Sequential replacements in a helical minibinder against a polymerase beta nucleotidyltransferase domain-containing protein from Thermodesulforhabdus norvegica

The surface that the binder covers is built around one greasy helix of the target, rich in phenylalanine and leucine, together with the loops at either end of it and the edge of a neighbouring strand. Charged residues fringe this hydrophobic ridge, with lysines on one side and acidic groups on the other. A binder here therefore meets two kinds of chemistry at once: a nonpolar centre that can bury side chains, and a polar rim where charge and hydrogen bonding come into play. The target is the polymerase beta nucleotidyltransferase domain-containing protein of Thermodesulforhabdus norvegica, and the sequence used may be one domain of it.

Target sequence: MDKERGLQAAIDILKERGAKRIVLFGSTAKGTHGRHSDIDLACEGIPPAQFFKVLGELLFTTGESIDLVDMREVKGTLRRRIEREGVLLYETK

Starting binder sequence: FYAFVARQLIKNFRGYVGRVLNPKEVARDSPGEIREKISTVEKALGSLIDELEKLLALAKANQ

Here is the predicted structure of the unmutated complex.
């Protein structure tokens, strides 16, 4: 599966599993030549008890190298980087 | 394929634990805060174990 289709599938799965906010960050968010790197996603709204079940579904469905970060557990420099450089893909009201 | 998924899950979990149980924060946390962080990691670990067991079952079924 190509990265663009993999990213869209990941967004759809995260929304279905209750994510309230999805942010793309890292090299893919910058639009650089990091197409060989991980898809770096940050999300809110998925509880710890479900987190790795959801990540497993992302990985299994897309076949892409996905790194998923729970924004509730992110602080300091990484949090500021995501907030400054991230591309908002989805947010509920 | 199953090995790829398992490796990615484990890699992500290591990062997850590092963020929740950051040594600099834990050094300043109250006992109650440390307990909450441990509980968070325990719940996340449960979801990881469940997912790895599913992958093992799928791998056996495809032998």
């Amino acid at each position: 599966m190509d990265k663009e289709r993999g990213l869209q599938a990941a967004i759809d799965i995260l929304k279905e599993r209750g994510a309230k906010r999805i942010v793309l960050f890292g090299s893919t968010a910058k639009g650089t030549h990091g197409r060989h790197s991980d898809i770096d996603l940050a999300c809110e709204g998925i509880p710890p008890a479900q987190f790795f079940k959801v990540l497993g579904e992302l990985l299994f469905t897309t076949g892409e190298s996905i790194d998923l970060v729970d924004m509730r557990e992110v602080k300091g420099t990484l949090r500021r980087r995501i907030e400054r450089e991230g591309v908002l893909l989805y947010e509920t009201k | 394929f199953y090995a790829f998924v398992a490796r990615q899950l484990i890699k992500n979990f290591r990062g997850y634990v590092g963020r929740v149980l950051n040594p600099k924060e834990v050094a300043r946390d109250s006992p109650g805060e440390i307990r909450e962080k441990i509980s968070t990691v325990e719940k996340a670990l449960g979801s990881l174990i469940d997912e790895l067991e599913k992958l093992l079952a799928l791998a056996k079924a495809n032998q």

The binder is a small protein of three helices. In the starting model, helix 1 lies along the target's ridge: the binder's V5, L9, N12, F13 and Y16 meet the target's F51, F52, L55 and L59, while K11 pairs with the target's D38. Helix 2 touches the site mainly through E25, which forms a salt bridge with the target's K75. Helix 3 covers the near end of the ridge, where the binder's T40, K43, A44, S47, L48, D50 and E51 reach the target's P48, A49, Q50, F52, K53 and G56, and L55 and L58 reach F60. All of these structures, and every change in binding described below, come from computation; nothing here has been measured at the bench. Each mutant is compared with the parent, meaning the best design up to that point, and a replacement is carried forward only if the mutant is predicted to be better.

1. Variant D50L, scored against the target: no change in predicted affinity. The parent, here the starting design, is kept. D50 sits on helix 3, where it packs against the target's K53 and forms a salt bridge with it. Leucine has no charge to offer the lysine, and in the model it makes no steady contact with the target at all. The even result suggests that this salt bridge, at the rim of the interface, contributes little on balance.

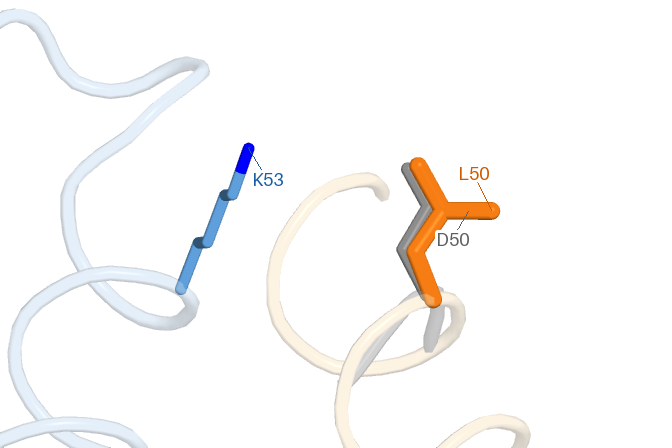
Close-up of D50L beside the target's K53, with the old side chain in gray, the new one in orange and the target's residue in blue. These views use one predicted model apiece and draw its polar contacts as dashes; the discussion ignores those that don't recur across predictions.

2. When L48Y is put into the binder, predicted affinity for the target holds. The parent stays as it is. L48 is a helix 3 residue that rests on the target's F52, and the tyrosine rests on the same phenylalanine. Elsewhere the model gains some polar contacts: the binder's Q8 now touches S65 and hydrogen-bonds to the backbone of I66, and K11 pairs with D67. None of this lifts the prediction. A plausible reading is that an aromatic ring simply substitutes for the leucine as a nonpolar partner for F52.

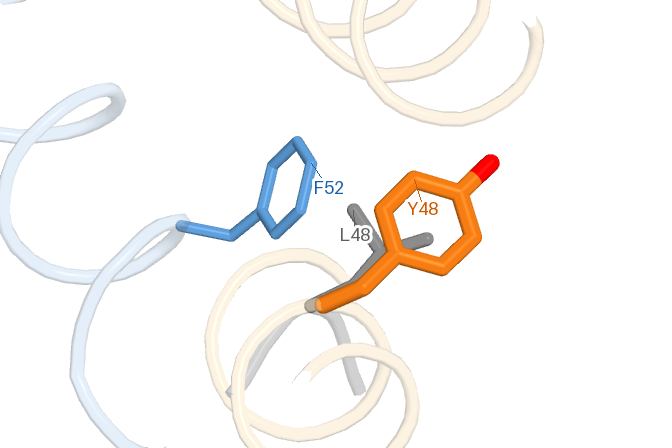
Close-up of L48Y at the target's F52.

3. The E51Y mutant looks like an improvement over the parent in the prediction, and it becomes the new parent. Position 51 is on helix 3, above the target's K53 and G56. The glutamate already packs against both. Tyrosine keeps those two contacts and adds a hydrogen bond from its side chain to the backbone of G56; the binder's L9, on helix 1, also comes into contact with G56. The likely benefit is that tyrosine combines a broad nonpolar ring with a polar hydroxyl, so it can cover the surface and still satisfy a backbone group.

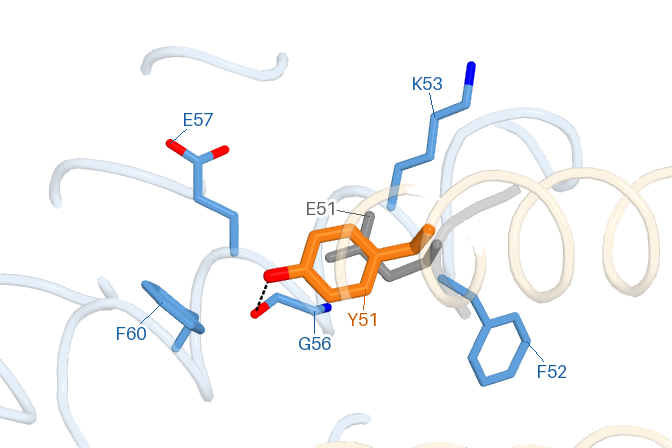
Close-up of E51Y with the target's F52, K53, G56, E57 and F60.

4. Variant S47N, scored against the target: a large loss in predicted affinity. The parent, now carrying Y51, is retained. S47 lies on helix 3 against the start of the target's ridge, where its side chain hydrogen-bonds to the backbone of P48 and F52 and it packs on A49, Q50 and F52. Asparagine keeps the bond to P48 but loses the one to F52, along with the contact to Q50. The disturbance also spreads to helix 1: the binder's Y16 loses F51 and F52, and L9 loses G56. Asparagine is larger than serine, and the wider losses would fit a side chain that is too bulky for a close-packed spot.

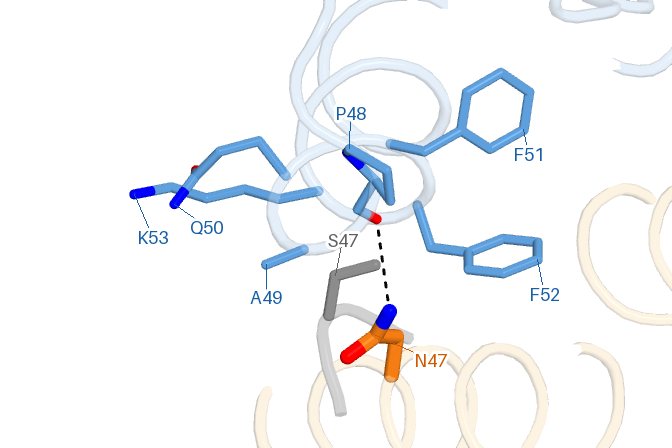
Close-up of S47N with the target's P48, A49, Q50, F51, F52 and K53.

5. When F1Q is put into the binder, predicted affinity for the target rises. The replacement is carried forward, so the parent now has both Q1 and Y51. F1 is the first residue of the chain, in a loop ahead of helix 1, and it packs on the target's F60 and G63. Glutamine gives up both contacts and makes no steady ones of its own. The gain therefore cannot come from new contacts at this position. One inference is that a large nonpolar ring at a chain end stays partly exposed to water, where a polar side chain is more at ease.

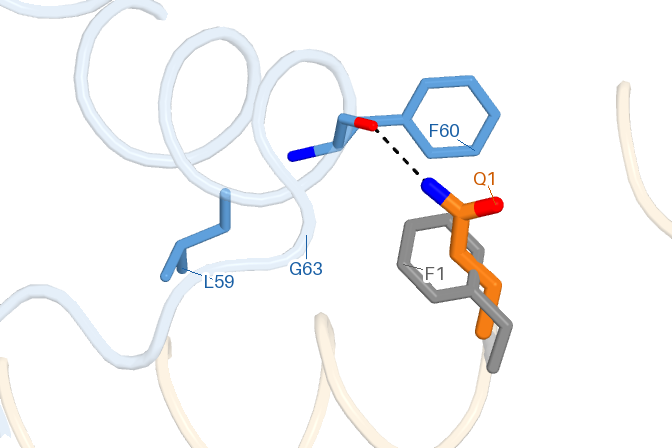
Close-up of F1Q with the target's L59, F60 and G63.

6. The L58F mutant looks like a wash in the prediction, and the parent is unchanged. L58 is near the end of helix 3 and packs on the target's F60. Phenylalanine might be expected to stack well against another phenylalanine, but in the model it makes only marginal contact with F60. The extra size evidently does not turn into better coverage, though the weaker contact carries no visible penalty either.

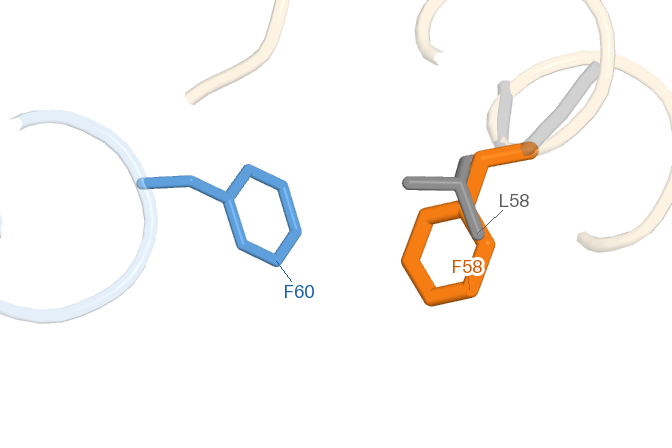
Close-up of L58F at the target's F60.

7. Variant Q1W, scored against the target: a large loss in predicted affinity. The parent keeps its glutamine. Q1, in the loop before helix 1, has no steady partner on the target. Tryptophan does find partners, packing on F60 and G63, the same two residues that the original phenylalanine touched. More contact thus comes with a much poorer prediction. Together with the result for F1Q, this suggests that a big aromatic group at the chain end costs more than its contacts return.

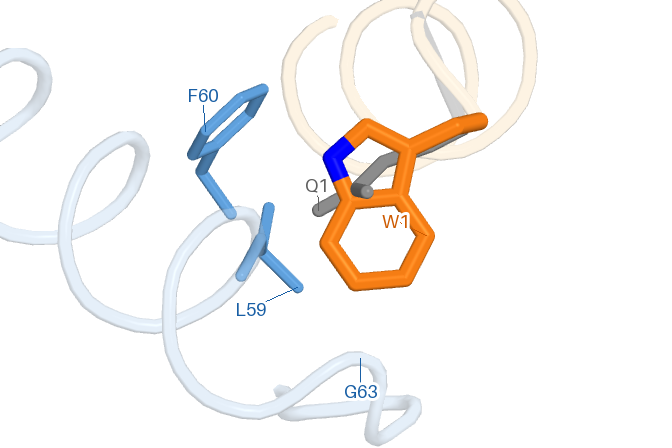
Close-up of Q1W with the target's L59, F60 and G63.

8. When L48I is put into the binder, predicted affinity for the target falls, and by a wide margin. The parent retains L48. This helix 3 leucine packs on the target's F52, and isoleucine still does. The losses are elsewhere: the binder's Y16 no longer reaches F51, and both T40 and K43 come away from P48. Leucine and isoleucine are equally nonpolar and the same size, so neither property explains the drop. The scattered losses hint that the binder settles differently on the target, but the contacts do not show why.

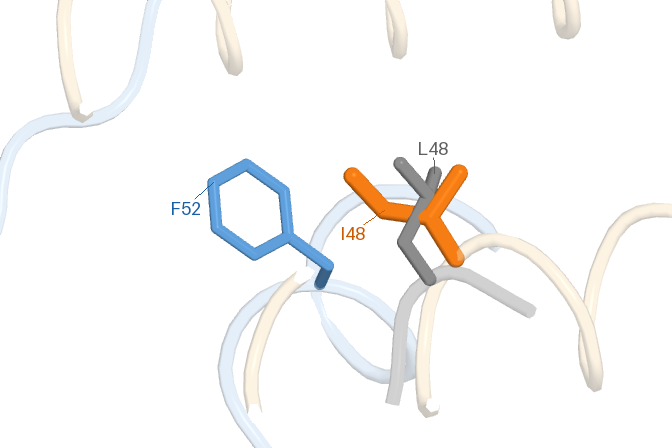
Close-up of L48I at the target's F52.

9. The L48F mutant looks like a wash in the prediction. The parent is not replaced. The position is again the helix 3 leucine on the target's F52, and phenylalanine holds that contact, ring against ring. Two small changes appear on helix 1, where the binder's Q8 gains a contact with S65 and R19 loses one with E73. As with tyrosine at this site, an aromatic side chain seems able to stand in for leucine against F52 without adding anything.

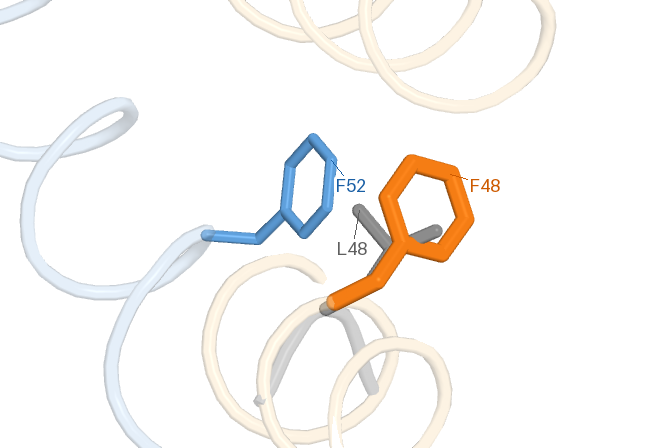
Close-up of L48F at the target's F52.

10. Variant Y2M, scored against the target: no change in predicted affinity. Y2 therefore stays in the parent. It opens helix 1 and packs on the target's F60. Methionine is also largely nonpolar, but it is slimmer and has no ring, and in the model it loses steady contact with the target. The even outcome implies that the tyrosine's contact with F60 is not doing much work, perhaps because other binder residues, among them L55 and L58, already cover that phenylalanine.

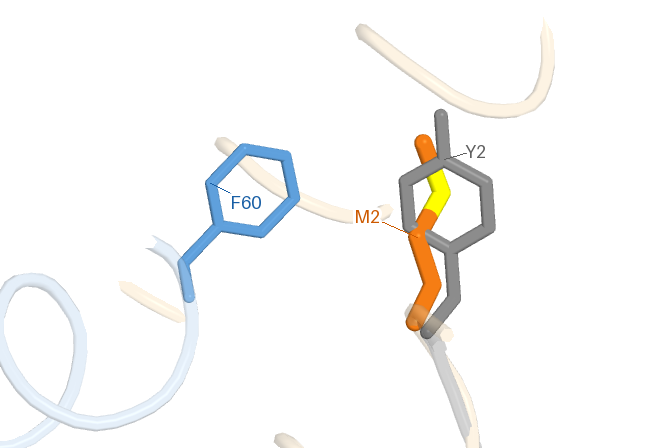
Close-up of Y2M at the target's F60.

11. When K43H is put into the binder, predicted affinity for the target holds. The parent goes forward with its lysine. K43 lies on helix 3 and packs on the target's P48 and A49, two small nonpolar residues in the loop that leads into the ridge. Histidine packs on the same pair. Neither target residue carries a side-chain charge, so there is nothing here for the lysine's charge to pair with, which may be why swapping it makes so little difference.

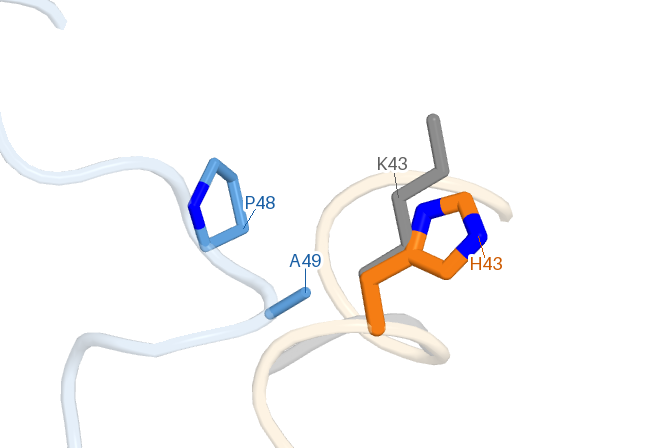
Close-up of K43H at the target's P48 and A49.

12. The S47G mutant looks like a wash in the prediction, and S47 remains in the parent. Glycine has no side chain, so the hydrogen bonds to the backbone of the target's P48 and F52 disappear, and only faint contact with A49 and K53 is left. That such a loss goes unpunished is informative. It suggests that the serine's hydrogen bonds are not essential, and that the trouble with asparagine at this position comes from its added bulk more than from a missing bond.

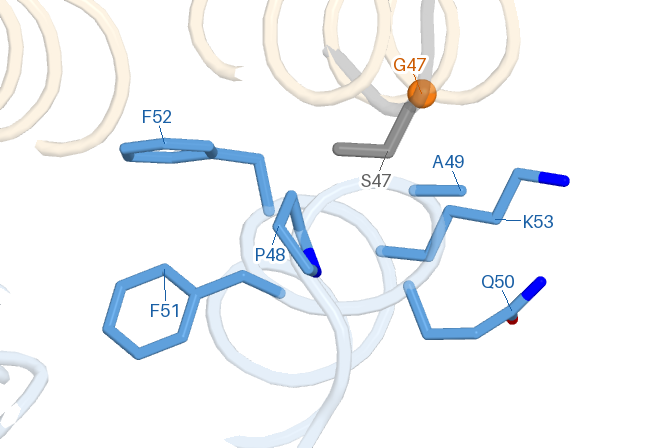
Close-up of S47G with the target's P48, A49, Q50, F51, F52 and K53.

13. Variant D50W, scored against the target: no change in predicted affinity. The aspartate is left in place in the parent. On helix 3, D50 packs on the target's K53 and pairs with its charge. Tryptophan gives up the charge pairing but still lies against K53, where its flat ring can cover the nonpolar part of the lysine side chain. As with leucine here, losing the salt bridge carries no predicted cost, and the large ring brings no predicted gain.

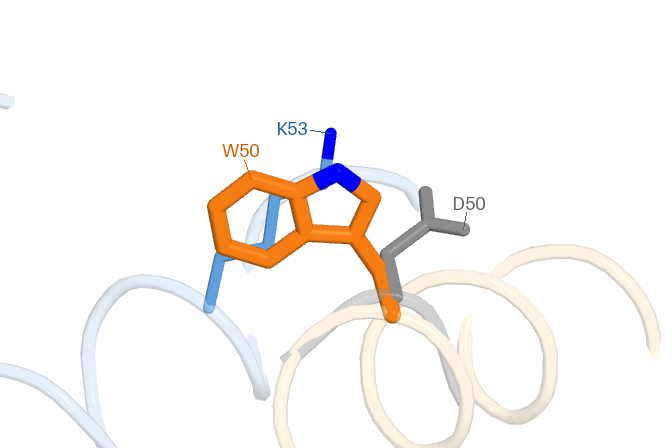
Close-up of D50W at the target's K53.

14. When E25W is put into the binder, predicted affinity for the target holds. The parent keeps its glutamate. E25 is the main helix 2 contact, packing on the target's K75 and forming a salt bridge with it. Tryptophan also packs on K75 but cannot pair with its charge. The two effects may offset each other, with broad contact standing in for charge attraction at the edge of the site.

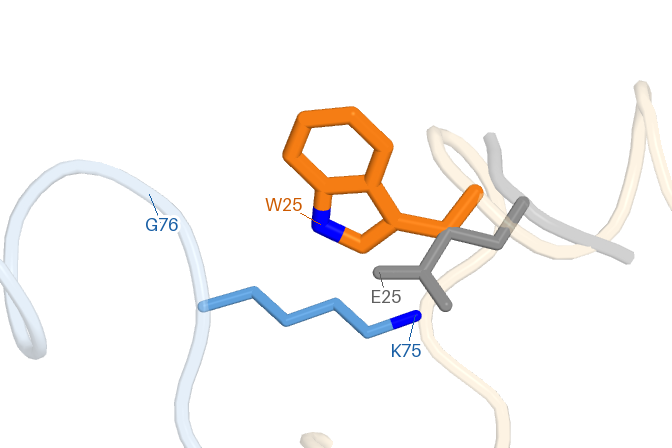
Close-up of E25W with the target's K75 and G76.

15. The F13Y mutant looks like a wash in the prediction. F13 is kept in the parent. It sits on helix 1 and packs on the target's F52, and tyrosine does the same. The replacement adds only a hydroxyl to the ring, and that group finds no hydrogen-bonding partner on the target in the model. With the aromatic contact preserved and nothing new formed, an even result is unsurprising.

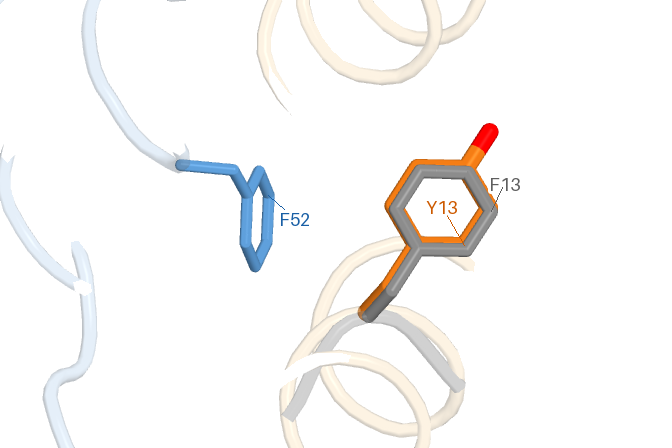
Close-up of F13Y at the target's F52.

16. Variant Y51K, scored against the target: a loss in predicted affinity. The parent holds on to Y51. This helix 3 tyrosine packs on the target's K53 and G56 and hydrogen-bonds to the backbone of G56. Lysine still packs on both residues but loses the hydrogen bond. The binder's L9 picks up a contact with F52, while L58 lets go of F60. Placing a positive charge beside the positively charged K53 is also likely to be unfavourable, and it gives up the tyrosine's ring.

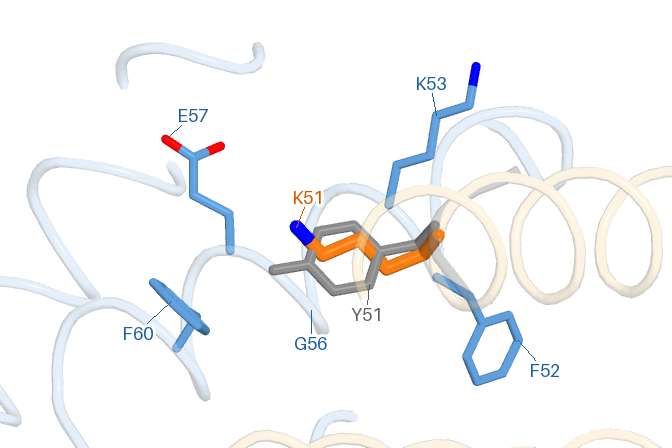
Close-up of Y51K with the target's F52, K53, G56, E57 and F60.

17. When K43A is put into the binder, predicted affinity for the target holds. K43 stays in the parent. The helix 3 lysine packs on the target's P48 and A49, and alanine, far smaller and uncharged, still touches both. After the similar result with histidine, this supports the view that neither the length nor the charge of the lysine matters much against this loop.

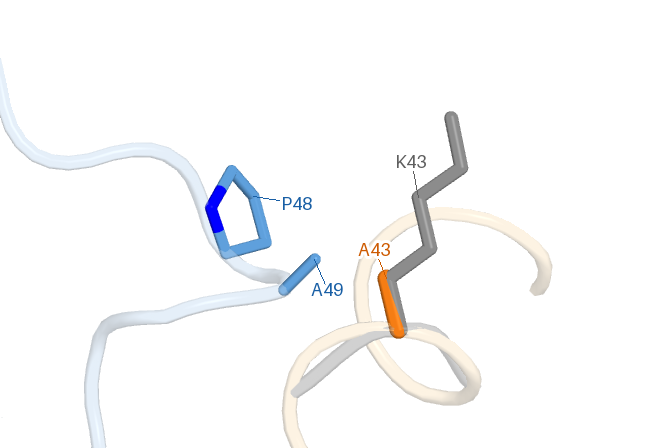
Close-up of K43A at the target's P48 and A49.

18. The Q8E mutant looks like a wash in the prediction, and Q8 is retained in the parent. Q8 is on helix 1, where it packs on the target's L59 and hydrogen-bonds to S65. Glutamate is almost the same size and keeps both interactions, but it brings a negative charge close to the target's D38. Any repulsion between the two acids appears too weak to shift the prediction.

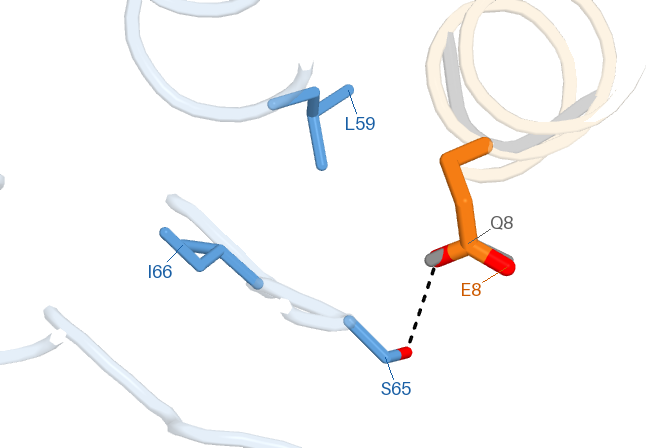
Close-up of Q8E with the target's L59, S65 and I66.

19. Variant T40I, scored against the target: no change in predicted affinity. The parent keeps its threonine. T40 is on helix 3 and packs on the target's P48. Isoleucine makes the same contact with a fully nonpolar side chain. The hydroxyl of threonine has no recorded partner on the target, so removing it costs nothing there, and the extra carbon seems to add no useful coverage.

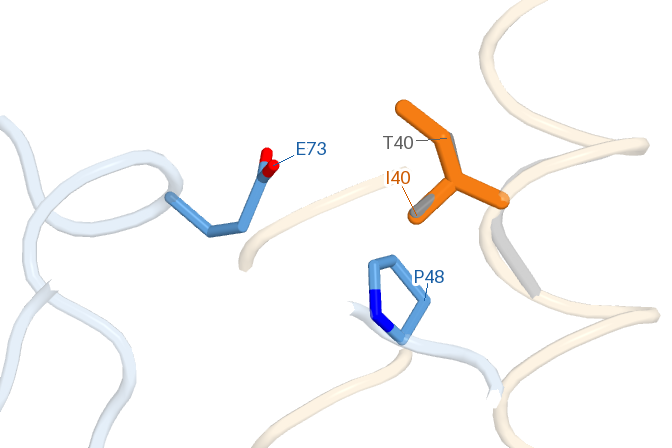
Close-up of T40I with the target's P48 and E73.

The best design is the starting binder with F1Q + E51Y. It is predicted to bind far better than the starting design, and its modelled interface is a confident one.

Final binder sequence: QYAFVARQLIKNFRGYVGRVLNPKEVARDSPGEIREKISTVEKALGSLIDYLEKLLALAKANQ

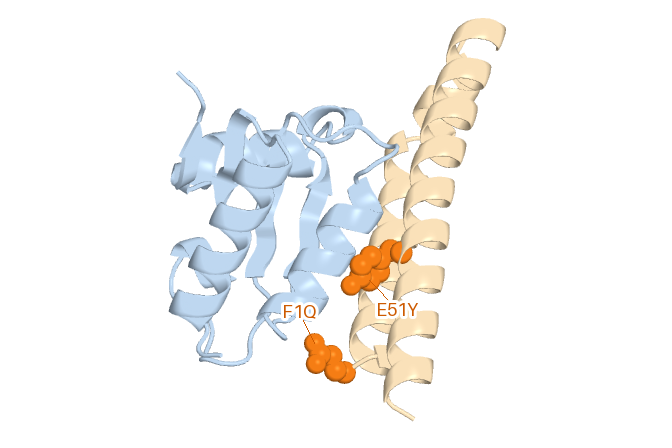
The whole final complex, with the target in pale blue, the binder in pale orange and the side chains that differ from the start shown as orange spheres.

What the predictions favor on this target is a nonpolar core with a few well-placed polar groups. The centre of the interface is the target's helix from F51 to F60. In the model it is covered from helix 1 by the binder's V5, L9, F13 and Y16, and from helix 3 by A44, L48, L55 and L58. Most of these were never replaced, so their importance is inferred from their contacts. Where replacements were tried, the lesson is about shape as much as greasiness. Against F52, position 48 accepts leucine, phenylalanine or tyrosine but not isoleucine, and position 13 accepts phenylalanine or tyrosine. At position 58, phenylalanine is no better than leucine.

Position 51 gives the clearest contact-based lesson. Beside K53 and G56, the predictions favor tyrosine, which offers a ring and a hydrogen bond to the backbone of G56, over either glutamate or lysine. Position 47 needs a small side chain: serine and glycine are predicted to be equivalent, while asparagine is strongly disfavored. At position 1, glutamine is preferred to phenylalanine and tryptophan, even though both aromatics touch F60 and G63 and glutamine does not.

The rim is more forgiving. Replacing D50 or E25 removes a salt bridge to a target lysine without a predicted cost, and positions 2, 8, 40 and 43 each tolerate the changes tried. These are reasonable places to adjust other properties of the binder, one replacement at a time, since combinations of these neutral changes were not examined. The things to avoid are bulky aromatics at the chain start, extra bulk at position 47, isoleucine at position 48 and a positive charge at position 51. A broader caution follows from position 1: adding contacts does not by itself make a better predicted binder.